Fitting a nanobody to L-malyl-CoA/beta-methylmalyl-CoA lyase

The surface this nanobody covers is a patchwork of loops, strands and helices, where aromatic and aliphatic side chains lie among lysines and aspartates. It belongs to L-malyl-CoA/beta-methylmalyl-CoA lyase (citE1) from Haloarcula marismortui.

The target sequence is: MTRLCRTFQTAPAAIPNDNSAKFLVSGLTSKGFQAPDWLVPDIEDGTAPSMKDEAVDNIIEHIPDHADDFAGDILPRVEWAYDDANARERGIEQVTRLAEAVGEELDGFVFPKVGRLDDVRDAAGVIADAERDAGLPEGTLEMAIILETAPGRSDLREICQYATDSRLSGLVFGPVDYTAELGGRTLDGERPRWDGLLEALSNETSAADIVAIGGPFDQLFHERAGVTYYNAEGYADQVAYEATIGIDGSWSLHPKQTEQANRIHMPTVEEMERDLHKIESFNEAKREGTGAVVVDGQMVDEATYKNFANTVKTVRAIDETHPAQTEAYYDDDLLARARDVELIFG

The starting nanobody, a VHH of 125 residues, is: QVQLVESGGGMVQPGGSLRLSCAASGFTFSSYEMSWVRRAPGKGPEWVSTISSSGGSTSYADSVKGRFTISRDNAKNTLYLQMNSLKPEDTALYYCARGFELYYSGKLRYGMDVWGQGTQVTVSS

Structure prediction before any mutation:
């Protein structure tokens, strides 16, 4: 199961503003490279405690107006916490209401602050109950969780193993809540990077063939002499690091961040040209009856071929969902080759 | 794609006036707050003025209040800065900037994400 998620964009489902759904609608209507793979209407930390009901109302009101034109997936983040029965009760109500009202337009739910595996199973059960109550086919709604508690981190392997035959399709890192639960601190402006956790997350999700998503980047702006301006380079650096260690997608707080992360997570033109050349050379050799070939100093056989095929499969997945992005990113000839090449070994 | 192009700068004597313009393209201009920012020789950027998306709300740095007026014409996708009673201290490269906001950590955060090339204003006797 190839699950496309270069970008996990949270959008507060309600804000204290005359247009309380402003950021939700902005996420639903973004175009080009600002369109996320996953839009996450946020009822949880992105919405003030007094506005949770309005957030649910906004999702119910606005999702049907935009879902047919939205190419990505829509997964609201509901309230939850492994150690807070009231948060769990509110989350159950939110999932139930949303599945009933707009479950045919949604792709799943995101559960924050999950605990050990049993808590993850409980969250999955809430979705299953909501599907039945709403008359939706079993398995219609996916689940992603935010890994941001000590118990959740302790069960990371078990949770990922559970995902191989369940609705759990992704794990997202929540550094702020994780740091707070461990009693961590920021000293002299230094934020913890959590590189070891991110590497473990990449490893365990890869073993389970599900997506790993990095945490938000909250150093949003530079400030100088009364001028506040967007920190584009800081976000780009974090996304690039996540990509280099095998994290599949990045958390975005705004369509501007989504554009940067979508572009950084694209297979590069150089990678595409390299991997297509190796695939095409092997396919030609196979048609001529030769079994293996050396391309640019590398033996291409069935095992290594699959690595090159993954680049093409990724581009095809993006192209199927967001053809405007691939058509803008790759020249016509290169994209045509990616679309057309036969993948003998998958 | 998104472009902001400033014009209307020049040389003027102290006490004179200039009107700066900023032509916007590639985005829905009427949906964005807009600002003027200036950079004097050897100094960092300094905020000058901001106008709401509708034009109904304006704000100014103390150094320019009463002398500068920000305005916009959403039908023409154009931002303006009327500068009166100019002083040598107003000498700077003036930039048009697009506002950008998001909600995070319980509040609206505001900054600027797109800048023009700037138009030079020189006030000298």
């Amino acid at each position: 199961m190839t699950r496309l998620c270069r970008t996990f964009q949270t959008a507060p489902a309600a804000i204290p503003n005359d247009n309380s759904a402003k950021f939700l609608v902005s996420g639903l209507t973004s175009k080009g490279f600002q369109a996320p793979d996953w839009l996450v209407p946020d009822i949880e930390d992105g919405t003030a405690p007094s506005m949770k009901d309005e957030a649910v109302d906004n999702i119910i009101e606005h999702i049907p107006d935009h879902a047919d034109d939205f190419a990505g997936d829509i997964l609201p983040r509901v309230e939850w916490a492994y150690d807070d029965a009231n948060a769990r009760e509110r989350g159950i109500e939110q999932v139930t209401r949303l599945a009933e009202a707009v479950g045919e337009e949604l792709d799943g739910f995101v559960f924050p602050k999950v605990g050990r595996l049993d808590d993850v199973r409980d969250a999955a059960g809430v979705i299953a109950d909501a599907e039945r109550d709403a008359g939706l086919p079993e398995g219609t709604l996916e689940m992603a969780i935010i890994l941001e508690t000590a118990p959740g981190r302790s069960d990371l392997r078990e949770i990922c193993q559970y995902a191989t035959d369940s609705r759990l399709s992704g794990l997202v890192f929540g550094p702020v809540d994780y740091t707070a639960e461990l009693g961590g601190r920021t000293l002299d402006g230094e934020r913890p990077r959590w590189d070891g956790l991110l590497e473990a997350l990449s490893n365990e999700t890869s073993a389970a063939d599900i997506v790993a998503i990095g945490g938000p980047f909250d150093q949003l702006f530079h400030e100088r002499a009364g001028v506040t301006y967007y920190n584009a380079e800081g976000y780009a650096d974090q996304v690039a690091y996540e990509a280099t260690i095998g994290i599949d997608g990045s958390w975005s707080l705004h369509p501007k961040q989504t554009e940067q992360a979508n572009r950084i997570h694209m297979p590069t033109v150089e990678e595409m040209e390299r991997d297509l050349h190796k695939i095409e050379s092997f396919n030609e050799a196979k048609r001529e009856g030769t079994g293996a070939v050396v391309v640019d100093g590398q033996m291409v056989d069935e095992a290594t071929y699959k690595n090159f095929a993954n680049t093409v499969k990724t581009v095809r997945a993006i192209d199927e969902t967001h053809p405007a992005q691939t058509e803008a990113y790759y020249d016509d000839d290169l994209l045509a080759r990616a679309r057309d090449v036969e993948l003998i070994f998958g | 794609q998104v472009q902001l192009v400033e014009s209307g700068g020049g040389m003027v004597q102290p006490g004179g006036s200039l009107r700066l313009s900023c032509a916007a393209s590639g985005f829905t201009f009427s949906s964005y707050e807009m600002s003027w920012v200036r950079r004097a020789p050897g100094k960092g950027p300094e905020w000058v003025s901001t106008i709401s998306s509708s034009g109904g709300s304006t704000s100014y740095a103390d150094s320019v209040k009463g002398r500068f007026t920000i305005s916009r014409d959403n039908a023409k996708n154009t931002l303006y800065l009327q500068m009166n009673s100019l002083k040598p201290e107003d000498t700077a490269l003036y930039y048009c900037a697009r506002g950008f906001e998001l909600y995070y950590s319980g509040k609206l955060r505001y900054g600027m994400d797109v800048w023009g090339q700037g138009t030079q204003v020189t006030v000298s006797s």

Numbering runs sequentially along each chain and follows no antibody scheme. The structures and effects on binding described here are computed, presumably sensible estimates rather than measurements.

At the start, the binder's CDR3 loop makes most of the contacts. Its F100 lies against target F221, Y230, H254 and K256, its Y103 covers target P12, I15, P16 and F23, and its M112 pairs with the backbone of target T228 and Y230. Each variant is made from the best design so far, called the baseline, and compared with it.

What does Y32W+E101T+L108Y do to the starting design? It gives a slight predicted loss. Binder W32 reaches target K256, while position 108 leaves target F23 to lie against I15 and hydrogen bond to the P16 backbone. However, replacing binder E101 removes a salt bridge to target K22 and a backbone hydrogen bond to target H254, which may outweigh those additions.

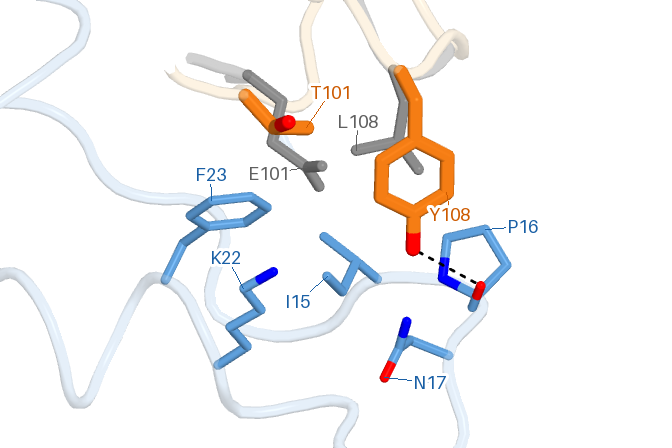
Binder L108Y and E101T near target I15, P16, K22 and F23, with old side chains in gray, new ones in orange and target residues in blue. Throughout, dashed lines are the polar contacts of just the one model drawn; a bond that most other predictions lack is treated as absent in the text.

How does L102W fare on its own? Predicted binding is far weaker. The binder's leucine sits against target L220 and H254, and tryptophan keeps both while adding target F221 and Y230. Binder F100 already occupies those two rings, so the large indole plausibly crowds a filled space. Touching more residues need not mean fitting better.

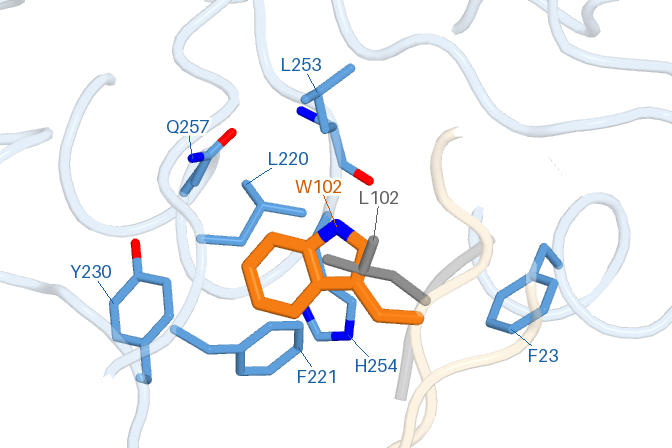
Binder L102W among target L220, F221, Y230 and H254.

What about L102V+S105R+K107T? Computed binding goes down slightly. Binder V102 keeps the leucine's partners, R105 forms salt bridges with target D45 and D177 and rests on V176, and binder position 107 stays clear of the target. Meanwhile binder Y104 loses target L220 and binder P45 loses target R224. The new charge pairs look attractive but do not bring a net gain.

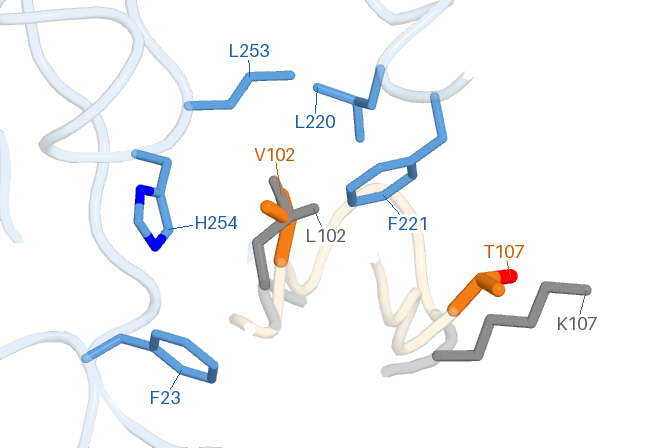
Binder L102V and K107T, with target L220, F221 and H254.

Where does S31Q+L102V+L108Y lead? The modelled interface deteriorates. Binder Q31 finds no lasting partner, V102 stays against target L220 and H254, and binder Y108 again trades target F23 for I15 and P16. The cost may lie nearby, since binder E101 loses its backbone hydrogen bond to target H254 and binder Y104 slips off target L220.

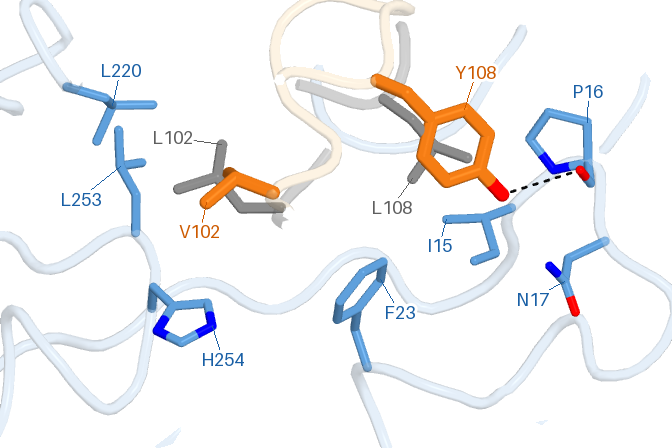
Binder L102V and L108Y, with target I15, P16, L220 and H254.

What happens with T50Y+E101T+L102V+S105R+L108Y? Predicted binding is stronger, and this variant becomes the baseline. Binder Y108 lies across target I15 and P16 and hydrogen bonds to the P16 backbone, a job suited to a ring tipped with a hydroxyl. Binder R105 leans on target V176, binder V102 keeps its neighbours, and E101T gives up the salt bridge to target K22. Only T50Y is absent from the earlier losing variants, yet it makes no steady contact, so the contacts do not explain why this combination succeeds.

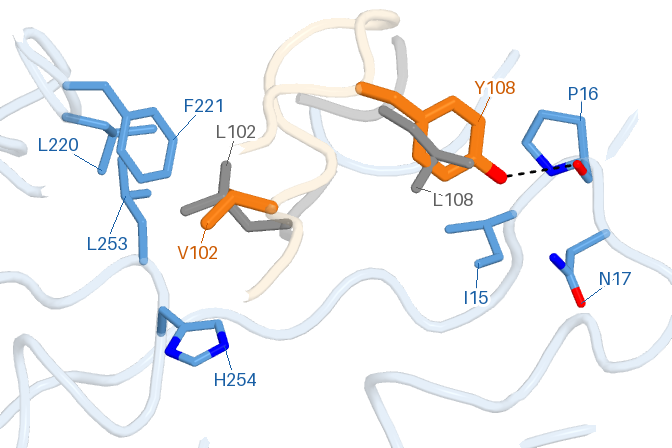
Binder L102V and L108Y beside target I15, P16, L220, F221 and H254.

From this baseline, how does S53E+T101Y+K107T turn out? Computed binding goes down. Binder E53, in CDR2, forms a salt bridge with target K22. Binder Y101 only grazes target F23 and H254, as the threonine does, and binder T107 has no partner. The tyrosine may add bulk without useful packing, though its effect is not isolated.

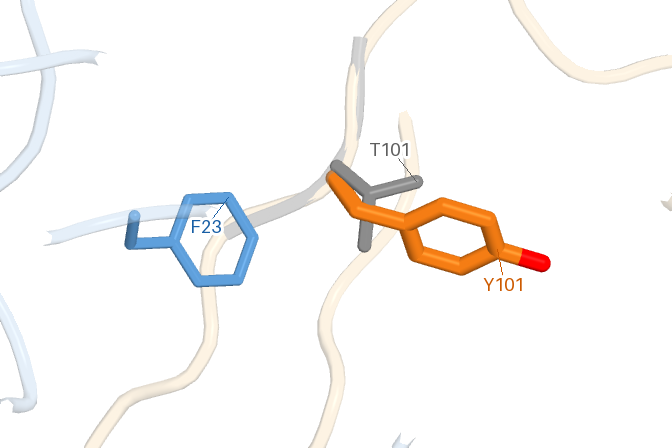
Binder T101Y next to target F23.

What is the effect of Y50T+V102I+K107T? The result is a predicted loss that the contacts leave unexplained. Binder I102 meets target L220 and H254 just as valine does, and binder positions 50 and 107 remain out of contact. Y50 might support the binding loops from within the nanobody, but either accompanying mutation could also be responsible.

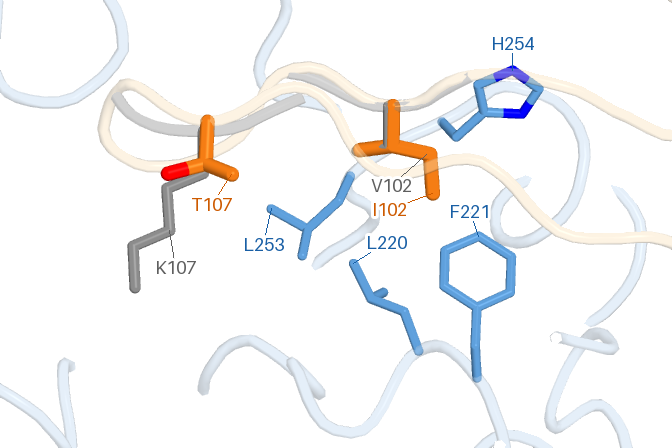
Binder V102I and K107T, with target L220, F221, L253 and H254.

How does the interface respond to F100E+V102W? In the model it deteriorates, and the binder shifts position. Binder E100 hydrogen bonds to target H254 and meets F23, abandoning the phenylalanine's packing against target F221, Y230 and K256. Binder W102 now lies against target F23, L220 and F221. Binder S31 picks up target N19 and K22, while binder Y103 lets go of target P12 and I15. A carboxylate probably suits this aromatic patch poorly, although the tryptophan may share the blame.

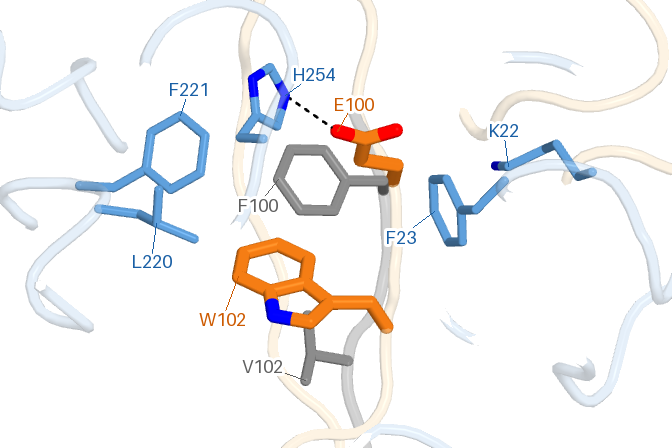
Binder F100E and V102W near target F23, L220, F221 and H254, with the old binder laid onto the new pose.

What comes of S31Q+S53E+K107T? There is a slight predicted gain, and all three mutations are carried forward. The only new steady contact is the salt bridge from binder E53 to target K22, which gives that lysine an acidic partner again. This is the likeliest source of the gain, and it casts more suspicion on T101Y in the earlier variant that shares S53E+K107T.

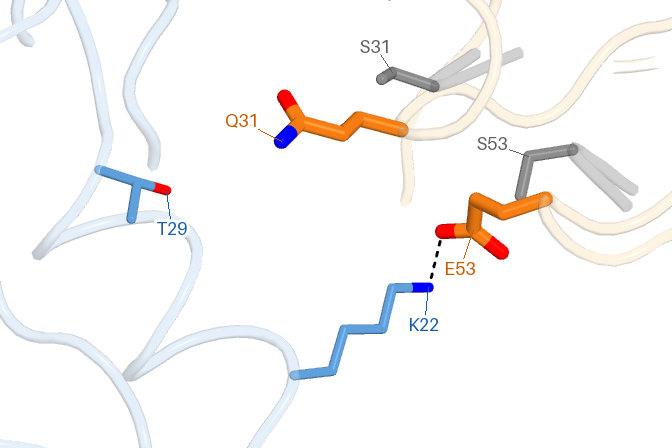
Binder S53E and S31Q, with target K22 and T29.

And Q31S+V102W? Computed binding drops sharply. Binder position 31 has no steady contact either way. Binder W102 adds target F221 to L220 and H254, but binder Y108 loses both its packing and its hydrogen bond at target P16. Together with L102W, this suggests that an indole is too large here and can disturb other parts of the loop.

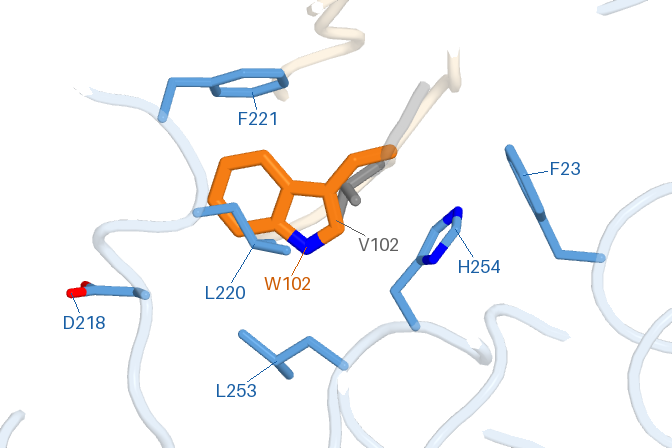
Binder V102W among target L220, F221 and H254.

Does S59Y+P88S change anything? Predicted binding is about the same, so the baseline stays. Neither position engages the target before or after. Elsewhere, binder M112 gains packing with target V227 and T228, while binder P45 loses target V227 and binder Y108 loses packing with target P16, small shifts that may cancel.

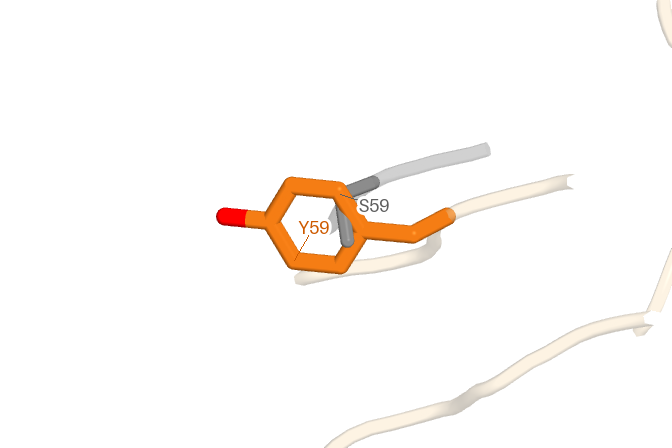
Binder S59Y, with no target residue close enough to be drawn.

What follows from Y32W+S71A+R109K? The modelled interface improves slightly, making this the baseline. Binder Y32, in CDR1, only brushes target Q34, whereas tryptophan lies against target H254 and K256. A broad ring suits both a histidine and the hydrocarbon stem of a lysine. Binder K109 keeps the arginine's contact with target F221 and framework A71 has none, so W32 is the probable contributor, although it also appears in an earlier slight loss.

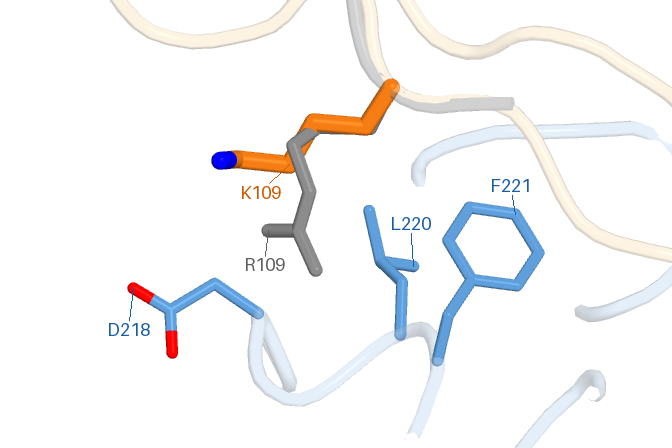
Binder R109K near target D218, L220 and F221.

How do the framework mutations P45R+A75V fare? Computed binding goes up slightly, and both are kept. Binder P45 rests against target A225 and V227, and the longer, polar arginine exchanges that packing for a hydrogen bond to target Y229. Binder V75 makes no steady contact, which points toward position 45 without proving its role.

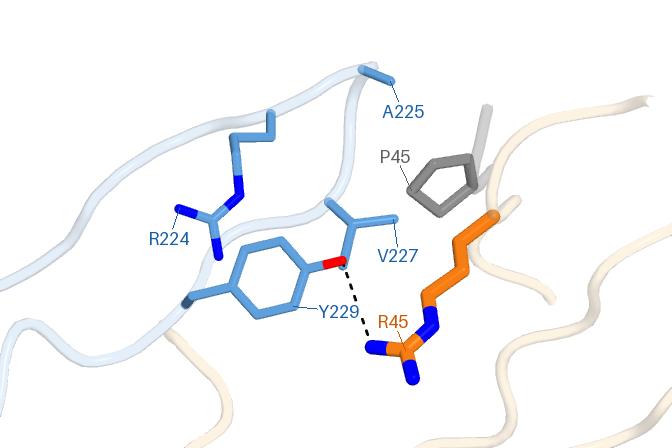
Binder P45R beside target R224, A225, V227 and Y229.

What does Q31R+S59Y bring? Predicted binding is essentially unchanged, and the variant is set aside. Where binder Q31 merely skims target T29, arginine hydrogen bonds to target S26, T29 and S30, including the S26 backbone. Binder Y59 has no partner, and binder R45 loses its hydrogen bond to target Y229, perhaps offsetting the new bonds.

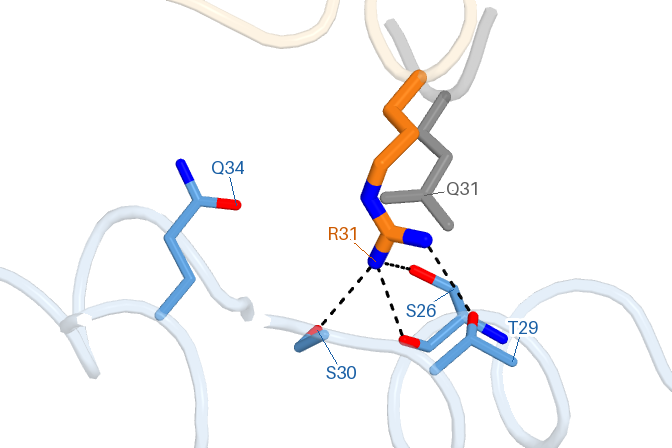
Binder Q31R with target S26, T29, S30 and Q34.

How does Q31R+N84D+L93V compare with the baseline? Computed binding stays level, and nothing is carried forward. Binder R31 makes the same bonds to target S26, T29 and S30, and the two framework mutations make no contact. Binder Y104 gains a hydrogen bond to target D218, while the one from binder R45 to target Y229 again disappears.

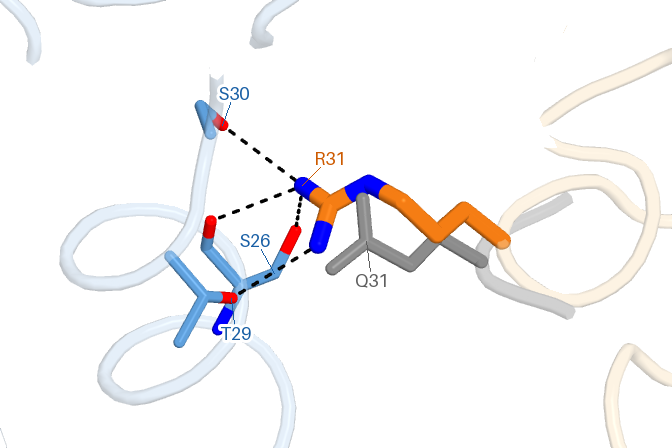
Binder Q31R beside target S26, T29 and S30.

What about Q31R+S59Y+E89D? The modelled interface is no better or worse to speak of, and the baseline holds. Binder R31 repeats its hydrogen bonds, Y59 and D89 stay off the target, and binder R45 now leans on target Y229 without bonding to it. Surface hydrogen bonds often yield little because they replace bonds to water, which may apply here.

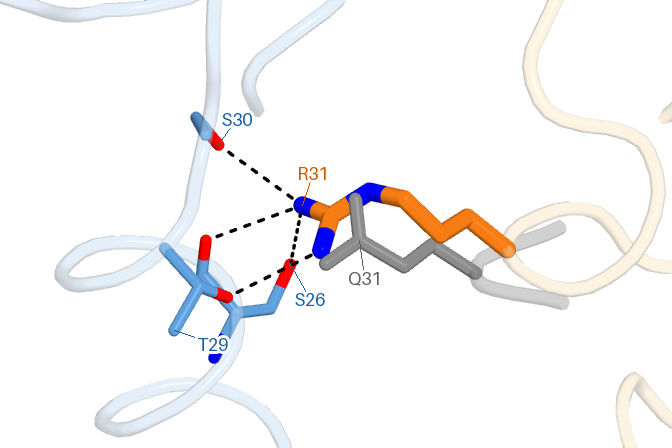
Binder Q31R near target S26, T29 and S30.

Where does Y104N+D113N take the design? It brings a large predicted loss. Binder Y104 spans target D218 and L253, but the short asparagine reaches only L253. Binder D113 lies against target Y230 and K256 and forms a salt bridge with that lysine, whereas neutral N113 hardly meets either. Binder W32 also loses target H254 and K256, and binder W115 loses target V227. New contacts, including a salt bridge from binder E33 to target K22, do not compensate. The missing ring, the missing charge or both could be the cause.

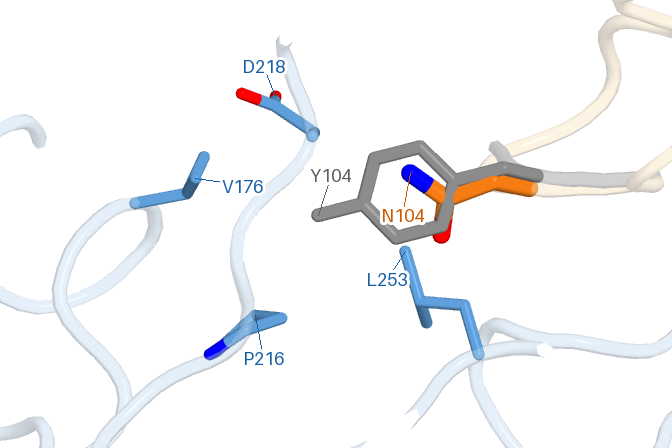
Binder Y104N with target V176, P216, D218 and L253.

What is the outcome of V5Q+Q31R? Predicted binding is slightly stronger, and this becomes the baseline. Binder R31 again offers its hydrogen bond donors to target S26, T29 and S30, and binder R45 again loses its bond to target Y229. Framework Q5 has no target partner. The contacts do not explain why this variant edges ahead when the other Q31R variants do not, so any benefit from the arginine is probably marginal.

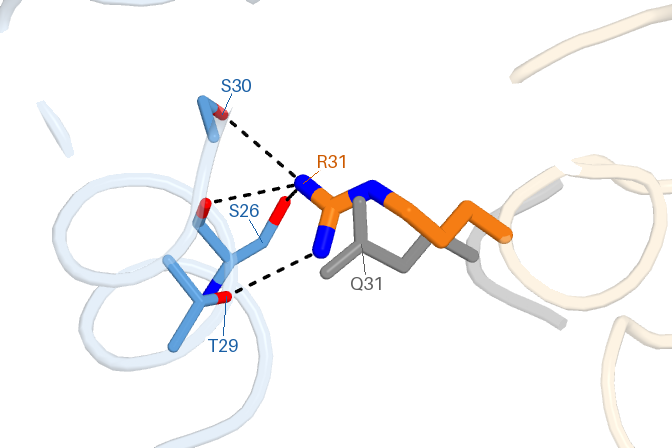
Binder Q31R alongside target S26, T29 and S30.

What does K109M do alone? Computed binding hardly moves, and the lysine stays. Methionine keeps the contact with target F221 and adds L220, while binder Y110 loses a backbone hydrogen bond to target T228. Arginine, lysine and methionine all reach target F221, suggesting that a long flexible chain matters more here than its charge.

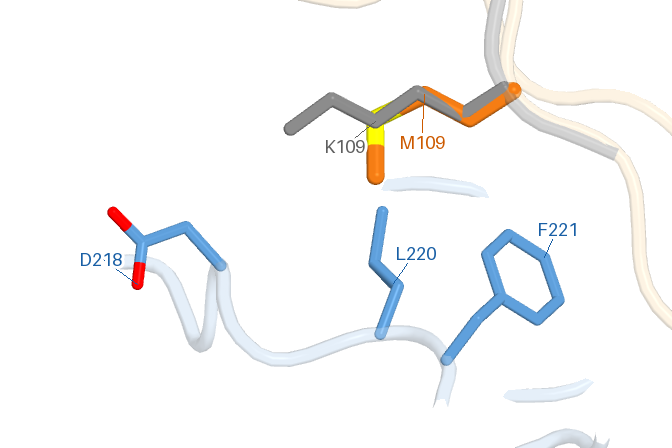
Binder K109M near target D218, L220 and F221.

The best design overall is the baseline reached with V5Q+Q31R, and its predicted binding is far stronger than that of the starting nanobody. Relative to the start it carries V5Q+S31R+Y32W+P45R+T50Y+S53E+S71A+A75V+E101T+L102V+S105R+K107T+L108Y+R109K, and its interface is modelled with confidence.

Its sequence is: QVQLQESGGGMVQPGGSLRLSCAASGFTFSRWEMSWVRRAPGKGREWVSYISESGGSTSYADSVKGRFTIARDNVKNTLYLQMNSLKPEDTALYYCARGFTVYYRGTYKYGMDVWGQGTQVTVSS

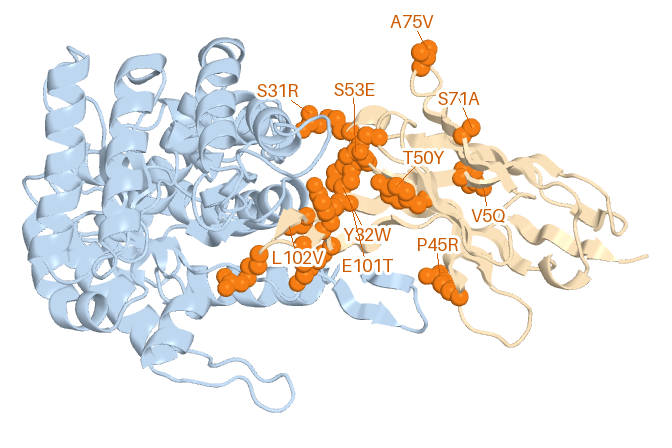
The whole final complex, with the target in pale blue, the binder in pale orange and side chains that differ from the start as orange spheres.

Against this target, the predictions favor an interface carried by an aromatic CDR3. Binder F100 covers target F221, Y230, H254 and K256, binder Y103 and Y108 cover the region around target I15 and P16, and binder Y104 lies over target D218 and L253. Among these rings, binder position 102 suits a modest aliphatic side chain such as valine, and position 109 accepts a long flexible one. The backbone of binder Y110 and M112 bonds to the target strand carrying T228 and Y230, with binder W115 against target V227 and Y229.

Around that core, the predictions favor acidic partners for the target's lysines, with binder E53 facing K22 and binder D113 facing K256. They also lean toward tryptophan at binder position 32 and, marginally, arginine at 31, though these preferences all come from combined mutations. The clearest thing to avoid is tryptophan at binder position 102, where every variant carrying it shows a predicted loss. Exchanging binder F100 or Y104 for a smaller polar residue, neutralizing D113 or placing tyrosine at 101 also looks unfavorable in the models, although none is tested alone.